Tracing mutations in a minibinder against a bacterial acyltransferase

The target was UDP-3-O-acylglucosamine N-acyltransferase from Bacteroidota, an enzyme of lipid A biosynthesis.

Target sequence: MIGDDVIIHSNTVIGADAFYFKRRPEGYDKMVSCGRVIIHDRVEIGASCTIDKGVSGDTQIGVGTKLDNHIHVGHDTVIGRNCLFAAQVGIAGVVVVEDDVILWGQVGVQKDLVIGKGAVVLGQSGIAKSLEGGITYFGSPVREAREKMKELAMVKRLPELIKILDETNS

The site had two parts. One was a stretch of loops presenting Ile102, Trp104, Val120, Leu122 and Phe138 among exposed backbone groups. The other was a helix carrying Met149 and the basic residues Arg146, Lys150, Lys156 and Arg157.

Starting design, an 80-residue minibinder: GSSRKELLERYELNTKNDNEAFRFIAKLAQELWIDFYLIDAEIDDDDDDDELILYFVGKKYDFVVIMTKDKLRVKIYKNN

This is the structural model for those sequences.
């Protein structure tokens, strides 16, 4: 189901099967995907995206949300309103992305998580736990961005600190 | 030493909210049609007001973001 004023660019696939298999003694059996994809009004989706349908529910992209190129939206994921996802974001199945979330390029989201309203996740970050809204995150796995960036800055000072300790202990 | 990078633009935002600061940076990058990535971080930890300096690079521009507890400054330079 596609709402009004929706733009979908070339080579984007809507309604691919969920990545859902059950292990049996002889290998993997494919489980049937019976759900839908619902794209609400004013959504724009870039080129070469893959939007899986739900297993028994619906994969949804909320009003006004914009997706760049090469984005994967896994089965039964619900994306809220006015989100912005940059290129090569990968979202696994059964994720809830609340309203106004910004995911920068090459962000990965594990399955069965909630990303709170207004969260910002900086590029090349990996989300392995649900995120409180209104906070900016960075890293893989993510941390609050300021804390992670301070950590990176302090690690560069480690040689200086070791030199000071050596001089103090001699 | 060669000539210093050309400063093209600077922005300032008074805020105590890091998320608001990073949303401002995101909006700015979108309006300028610039992809950029964090490549380095520095901290200038004086008394009680740490200054976090973030270095982002893009295709044609570099961004230097300077954050304190209550202010965000963004400087945009043309790449060498």

The binder's first helix lay against the target's loops, while its second and third strands met the target's helix. All structures and effects on binding described here were computed, and none was measured. Each step mutated the working design, meaning the best so far, and was compared with it.

The first step introduced p.Asp45Gly, and predicted binding stayed about the same. In a binder loop, Asp45 had formed a salt bridge with the target's Arg157, whereas glycine made no lasting contact. That charge pair therefore seemed to contribute little. The working design kept Asp45.

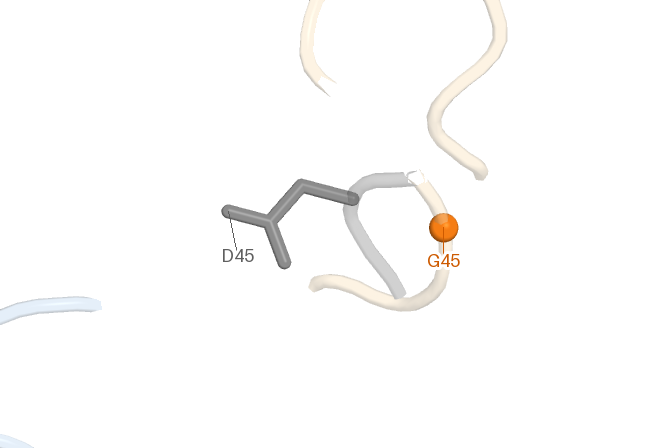
The p.Asp45Gly site with the old binder laid onto the new pose and no target residue close enough to draw; close-ups show old side chains in gray, new ones in orange and target residues in blue. These views use one predicted model apiece and draw its polar contacts as dashes; some don't hold up in repeat predictions, and the text doesn't count them.

The p.Arg23Gln/p.Ala26Gly/p.Leu38Ile variant showed poorer predicted binding. On the binder's helix, Arg23 had hydrogen-bonded to the backbone of the target's Asp100 and Gly118, and Ala26 had rested against Ile102 and Trp104. On the second strand, Leu38 had touched the target's Phe138 and Met149. The variant could not be placed reliably, so its contacts offered no explanation, although glycine does tend to destabilize helices. It was discarded.

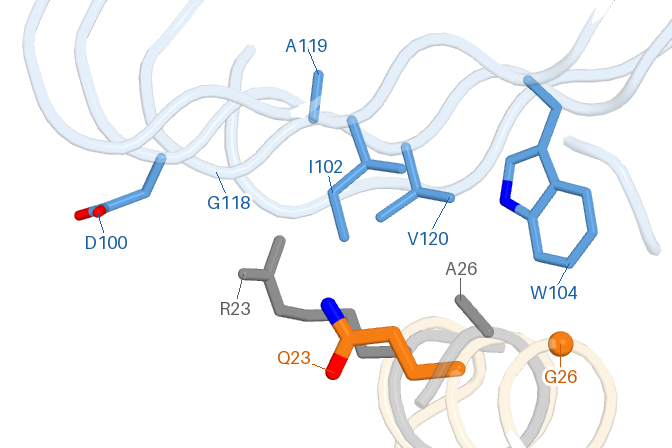
Mutations p.Arg23Gln and p.Ala26Gly with target residues Asp100, Ile102, Trp104, Gly118 and Val120.

With p.Phe22Trp/p.Ala26Ser, binding was predicted to improve. Tryptophan retained the phenylalanine's contacts with the target's Leu122, Thr136 and Met149, and its larger ring also reached Trp104. Serine stayed against Ile102 and Trp104 while adding a hydrogen bond to the latter. Either helix mutation could have helped by engaging Trp104 more fully, and both entered the working design.

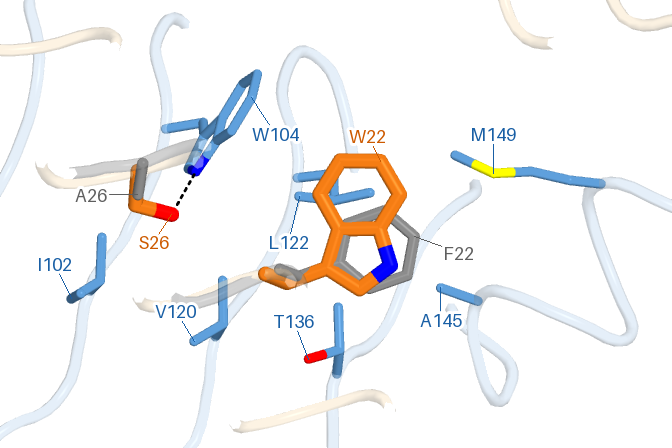
Mutations p.Phe22Trp and p.Ala26Ser with target residues Ile102, Trp104, Leu122, Thr136 and Met149.

Next came p.Ser26Phe/p.Tyr37Gln, which left predicted binding essentially unchanged. Phe26 gave up the hydrogen bond to the target's Trp104 but extended its packing to Leu84. On the second strand, Gln37 lost the tyrosine's contact with the target's Gln124. The binder's Gln30 and Phe56 also let go of Leu84 and Trp104, respectively. Gains and losses may have cancelled, and neither mutation was kept.

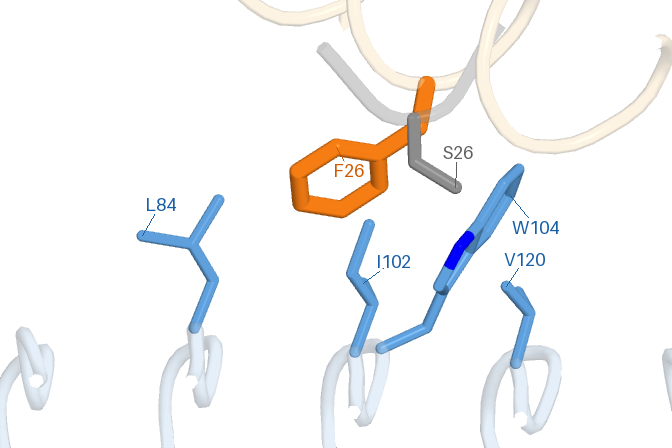
Mutation p.Ser26Phe with target residues Leu84, Ile102, Trp104 and Val120.

The p.Arg23Gln/p.Gln30His variant showed about the same predicted binding. Gln23 still bonded to the target's Gly118 backbone and lay against Val120, but no longer reached Asp100. Farther along the helix, His30 touched the target's Leu84 as glutamine had. The bond to Asp100 thus looked dispensable, and p.Arg23Gln alone seemed unlikely to explain the second step. The working design stayed as it was.

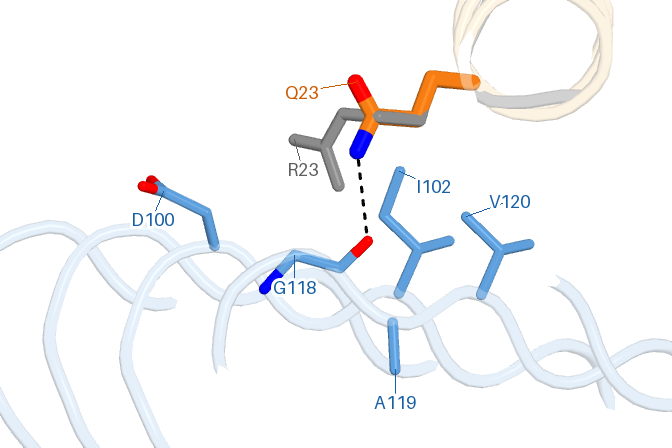
Mutation p.Arg23Gln with target residues Asp100, Ile102, Gly118 and Val120.

Introducing p.Phe36Ile was predicted to strengthen binding. This loop residue leaned on the target's Trp104 both before and after, so the contacts did not explain the gain. A compact, branched side chain may simply have fitted better beside the indole ring. Ile36 was carried forward.

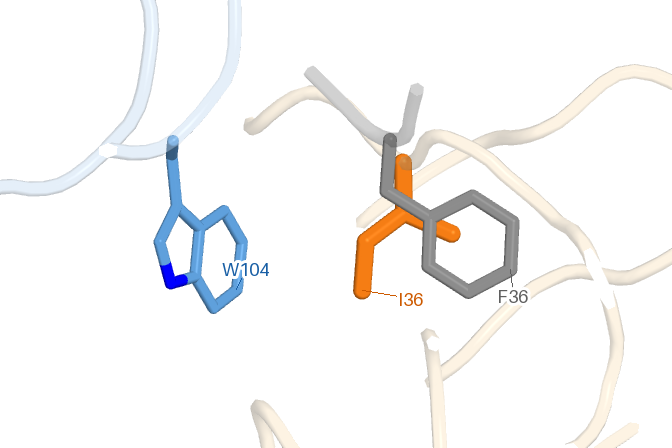
Mutation p.Phe36Ile with the target's Trp104.

For p.Tyr37Phe/p.Ile39Asp/p.Leu54Gln, predicted binding improved. Tyr37 had only grazed the target's Gln106 and Gln124, but phenylalanine settled against both and against Gly105 and Gly123. Glycines leave backbone exposed, which can suit a flat ring. Position 39 made no persistent contact in either form, and Gln54, on the third strand, touched the target's Met149 as leucine had. Elsewhere, the binder's Ile43 gained Met154 and its Ala41 lost Ala153. Phe37 was a plausible contributor, but this step could not separate the mutations, and all three were adopted.

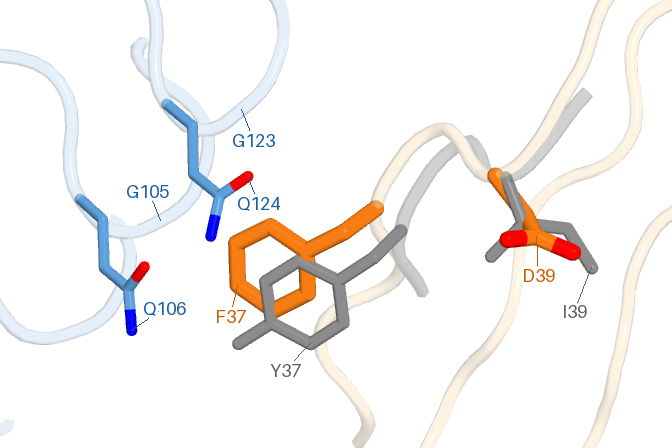
Mutations p.Tyr37Phe and p.Ile39Asp with target residues Gly105, Gln106, Gly123 and Gln124.

The p.Lys27Tyr/p.Phe37Tyr variant showed weaker predicted binding. Tyr27 reached from the helix to the target's Ile102, where lysine had made no stable contact, and the binder's Asp40 gained packing against Lys156. Tyr37, however, held on to the target's Gln124 alone. The restored hydroxyl may have suited that patch poorly, though Tyr27 could also have been responsible. Both were dropped.

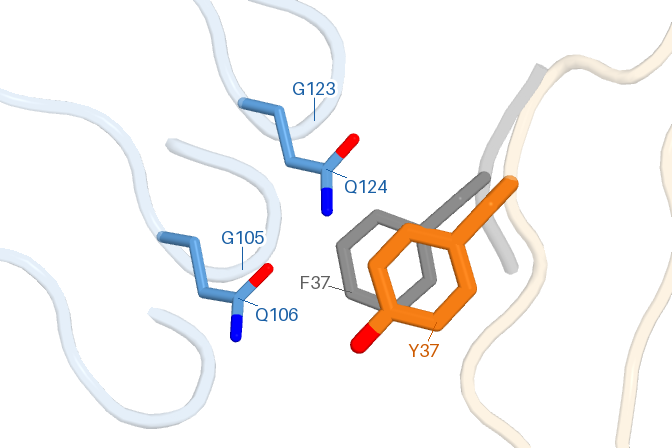
Mutation p.Phe37Tyr with target residues Gly105, Gln106, Gly123 and Gln124.

With p.Phe37Tyr/p.Ala41Val, binding was expected to weaken. Here Tyr37 kept all the phenylalanine's partners. Val41, on the same strand, preserved a backbone hydrogen bond to the target's Lys156 and added packing against Met149, Leu152 and Ala153. Lost contacts therefore could not explain the decline. Tyr37 was common to this step and the previous one, hinting at a cost for placing its hydroxyl there. The variant was set aside.

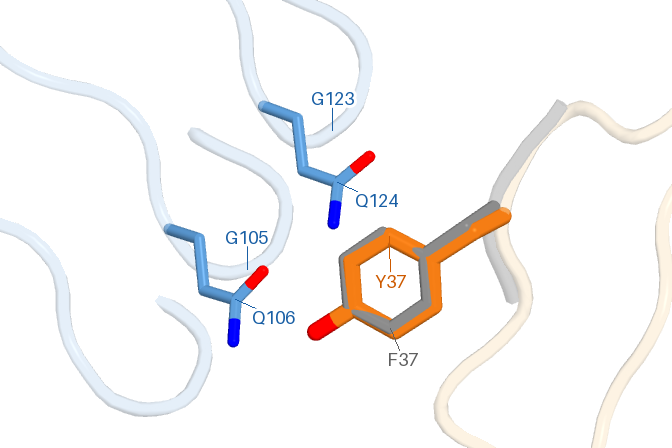
Mutation p.Phe37Tyr with target residues Gly105, Gln106, Gly123 and Gln124.

For p.Trp33Gly/p.Ala41Val, predicted binding deteriorated sharply. Val41 kept its backbone bond to the target's Lys156 and touched Met149. Neither tryptophan nor glycine at loop position 33 held any contact with the target, yet the binder's Phe37 lost Gly105 and Gln106, and its Arg23 lost Ile102. Trp33 may have supported the binder's own shape, positioning these residues indirectly. Neither mutation was retained.

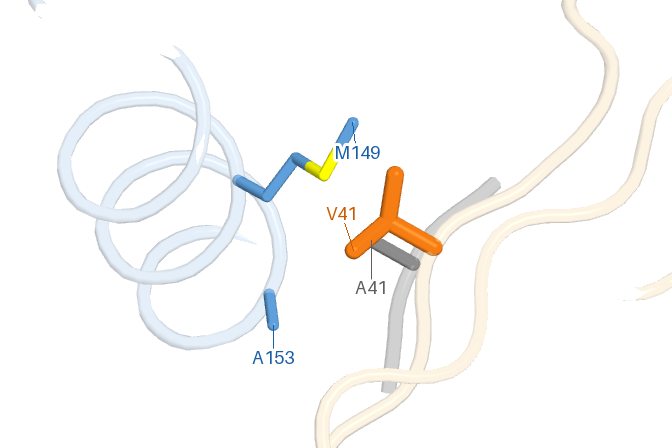
Mutation p.Ala41Val with target residues Met149 and Ala153.

The p.Ser26Val/p.Glu42Trp variant showed much poorer predicted binding. Val26 remained against the target's Ile102 and Trp104 but could not make the serine's hydrogen bond. On the second strand, Glu42 had brushed Ala153 and Lys156, and tryptophan brushed only Ala153. The binder's Phe37 also slipped off Gly105, Gln106 and Gly123. Because Phe26 had lacked the same hydrogen bond without a net penalty, a disturbed fit seemed the likelier cause, though it could not be assigned to either mutation. Both were discarded.

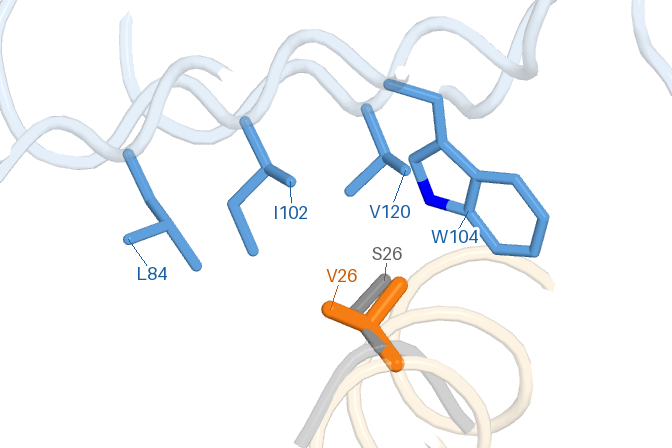
Mutation p.Ser26Val with target residues Leu84, Ile102, Trp104 and Val120.

Introducing p.Leu38Glu was predicted to weaken binding greatly. Leucine had lain against the target's Phe138 and Met149, and glutamate kept only Phe138. The binder's Phe37 lost Gly105 and Gln106 as well. Its Trp22 gained Met149 and its Asp35 moved away from the like-charged target Asp68, without making up the loss. Burying a carboxylate among nonpolar side chains is costly, which probably explained the result. Leu38 stayed.

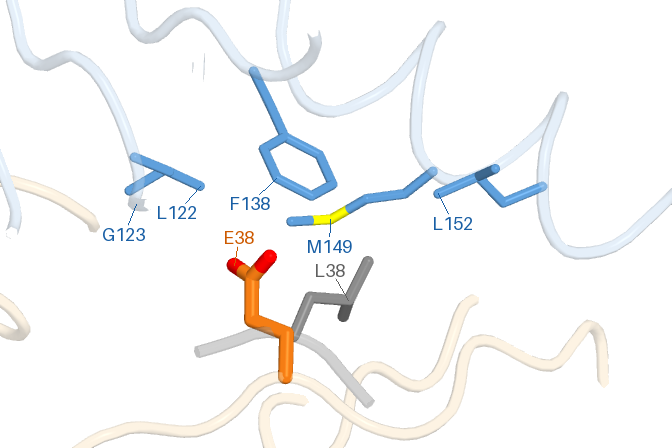
Mutation p.Leu38Glu with target residues Leu122, Gly123, Phe138, Met149 and Leu152.

For p.Ile36Ala/p.Leu38Arg, predicted binding fell steeply. Ala36 no longer reached the target's Trp104, and Arg38 held neither Phe138 nor Met149. The binder's Trp22 shifted from Trp104 to Met149, while its Met67 picked up Arg146 and Met149. Together with the glutamate result, this suggested that position 38 disfavored either charge, although shortening residue 36 may have added to the loss. The variant was dropped.

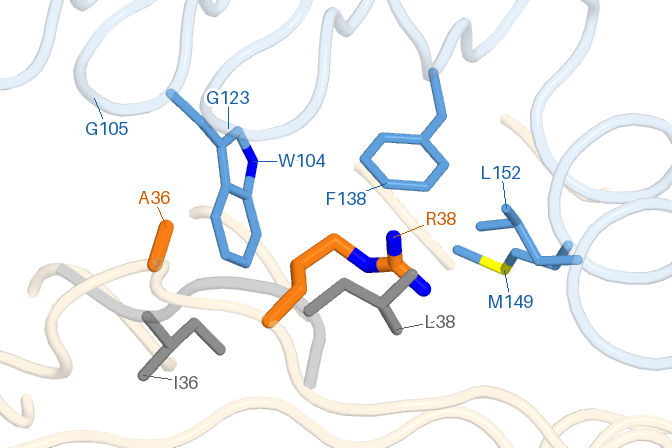
Mutations p.Leu38Arg and p.Ile36Ala with target residues Trp104, Phe138, Met149 and Leu152.

The p.Asn19His/p.Asp45Asn variant showed far weaker predicted binding. On the helix, Asn19 had hydrogen-bonded to the target's Thr136 and to the backbone of Gly118 and Ile135. Histidine traded the Ile135 bond for one to the Thr136 backbone and added packing against Ala119 and Val120, while the binder's Arg23 lost Ile102. Asn45 gave up the salt bridge to the target's Arg157. Losing that bridge had mattered little in the first step, so the bulkier His19 was the likelier cause, despite its extra contacts. Neither mutation was kept.

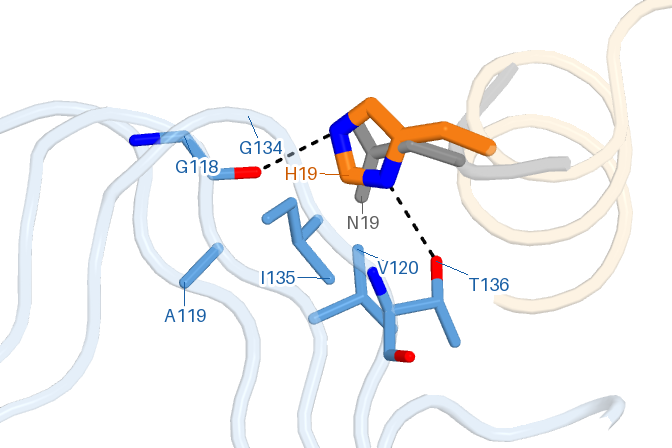
Mutation p.Asn19His with target residues Gly118, Ala119, Val120, Gly134, Ile135 and Thr136.

With p.Ala41Val alone, binding was expected to stay about the same. Valine again kept the backbone bond to the target's Lys156 and packed against Met149, Leu152 and Ala153. The binder's Ile43 gained a backbone bond to Arg157 but lost Met154, and its Leu52 lost Lys150. This neutral result pointed to Tyr37 and Gly33 as the probable liabilities in the earlier pairs containing Val41. The working design kept Ala41.

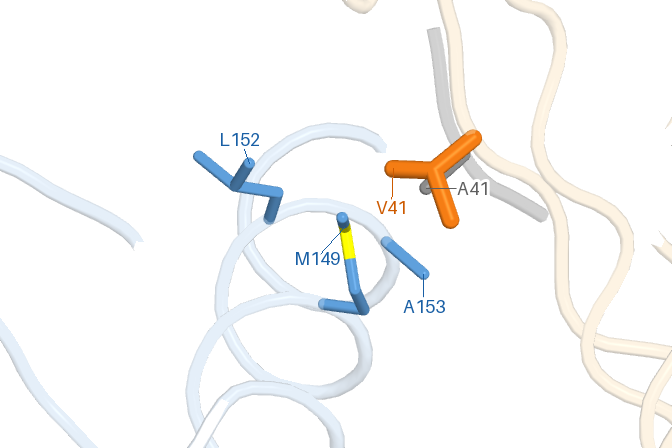
Mutation p.Ala41Val with target residues Met149, Leu152 and Ala153.

The best design overall carried p.Phe22Trp/p.Ala26Ser/p.Phe36Ile/p.Tyr37Phe/p.Ile39Asp/p.Leu54Gln. Its interface was modelled with confidence, and its predicted binding was far better than that of the starting design.

Final sequence: GSSRKELLERYELNTKNDNEAWRFISKLAQELWIDIFLDDAEIDDDDDDDELIQYFVGKKYDFVVIMTKDKLRVKIYKNN

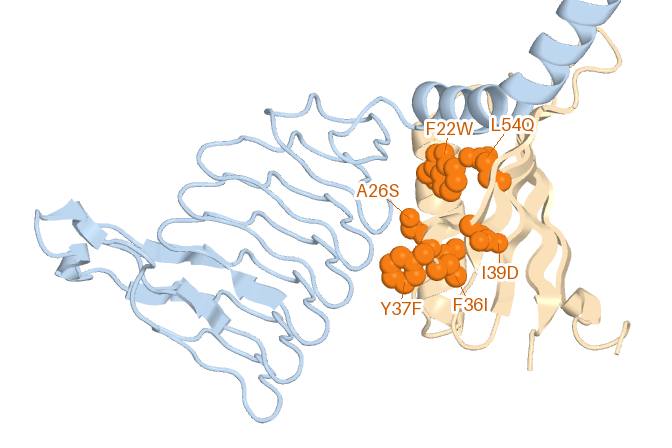
The final complex, with the target in pale blue, the binder in pale orange and side chains that differ from the start as orange spheres.

Overall, the predictions favored a binder that surrounded the target's Trp104 with a large aromatic at position 22, serine at 26 and isoleucine at 36, the first two supported only as a pair. They favored an uncharged, nonpolar leucine at 38 against the target's Phe138 and Met149, and apparently phenylalanine over tyrosine at 37 against Gly105, Gln106, Gly123 and Gln124. A compact amide at binder position 19 seemed to suit the target's backbone near Gly118 and Ile135, whereas positions 23, 30, 41 and 45 tolerated the substitutions in the neutral steps. The binder's Asp18 and Asp40 paired with the target's Arg146 and Lys156 but were never varied. The predictions argued most clearly against charge at position 38 and, less directly, against histidine at 19, removal of Trp33, and valine at 26 combined with tryptophan at 42.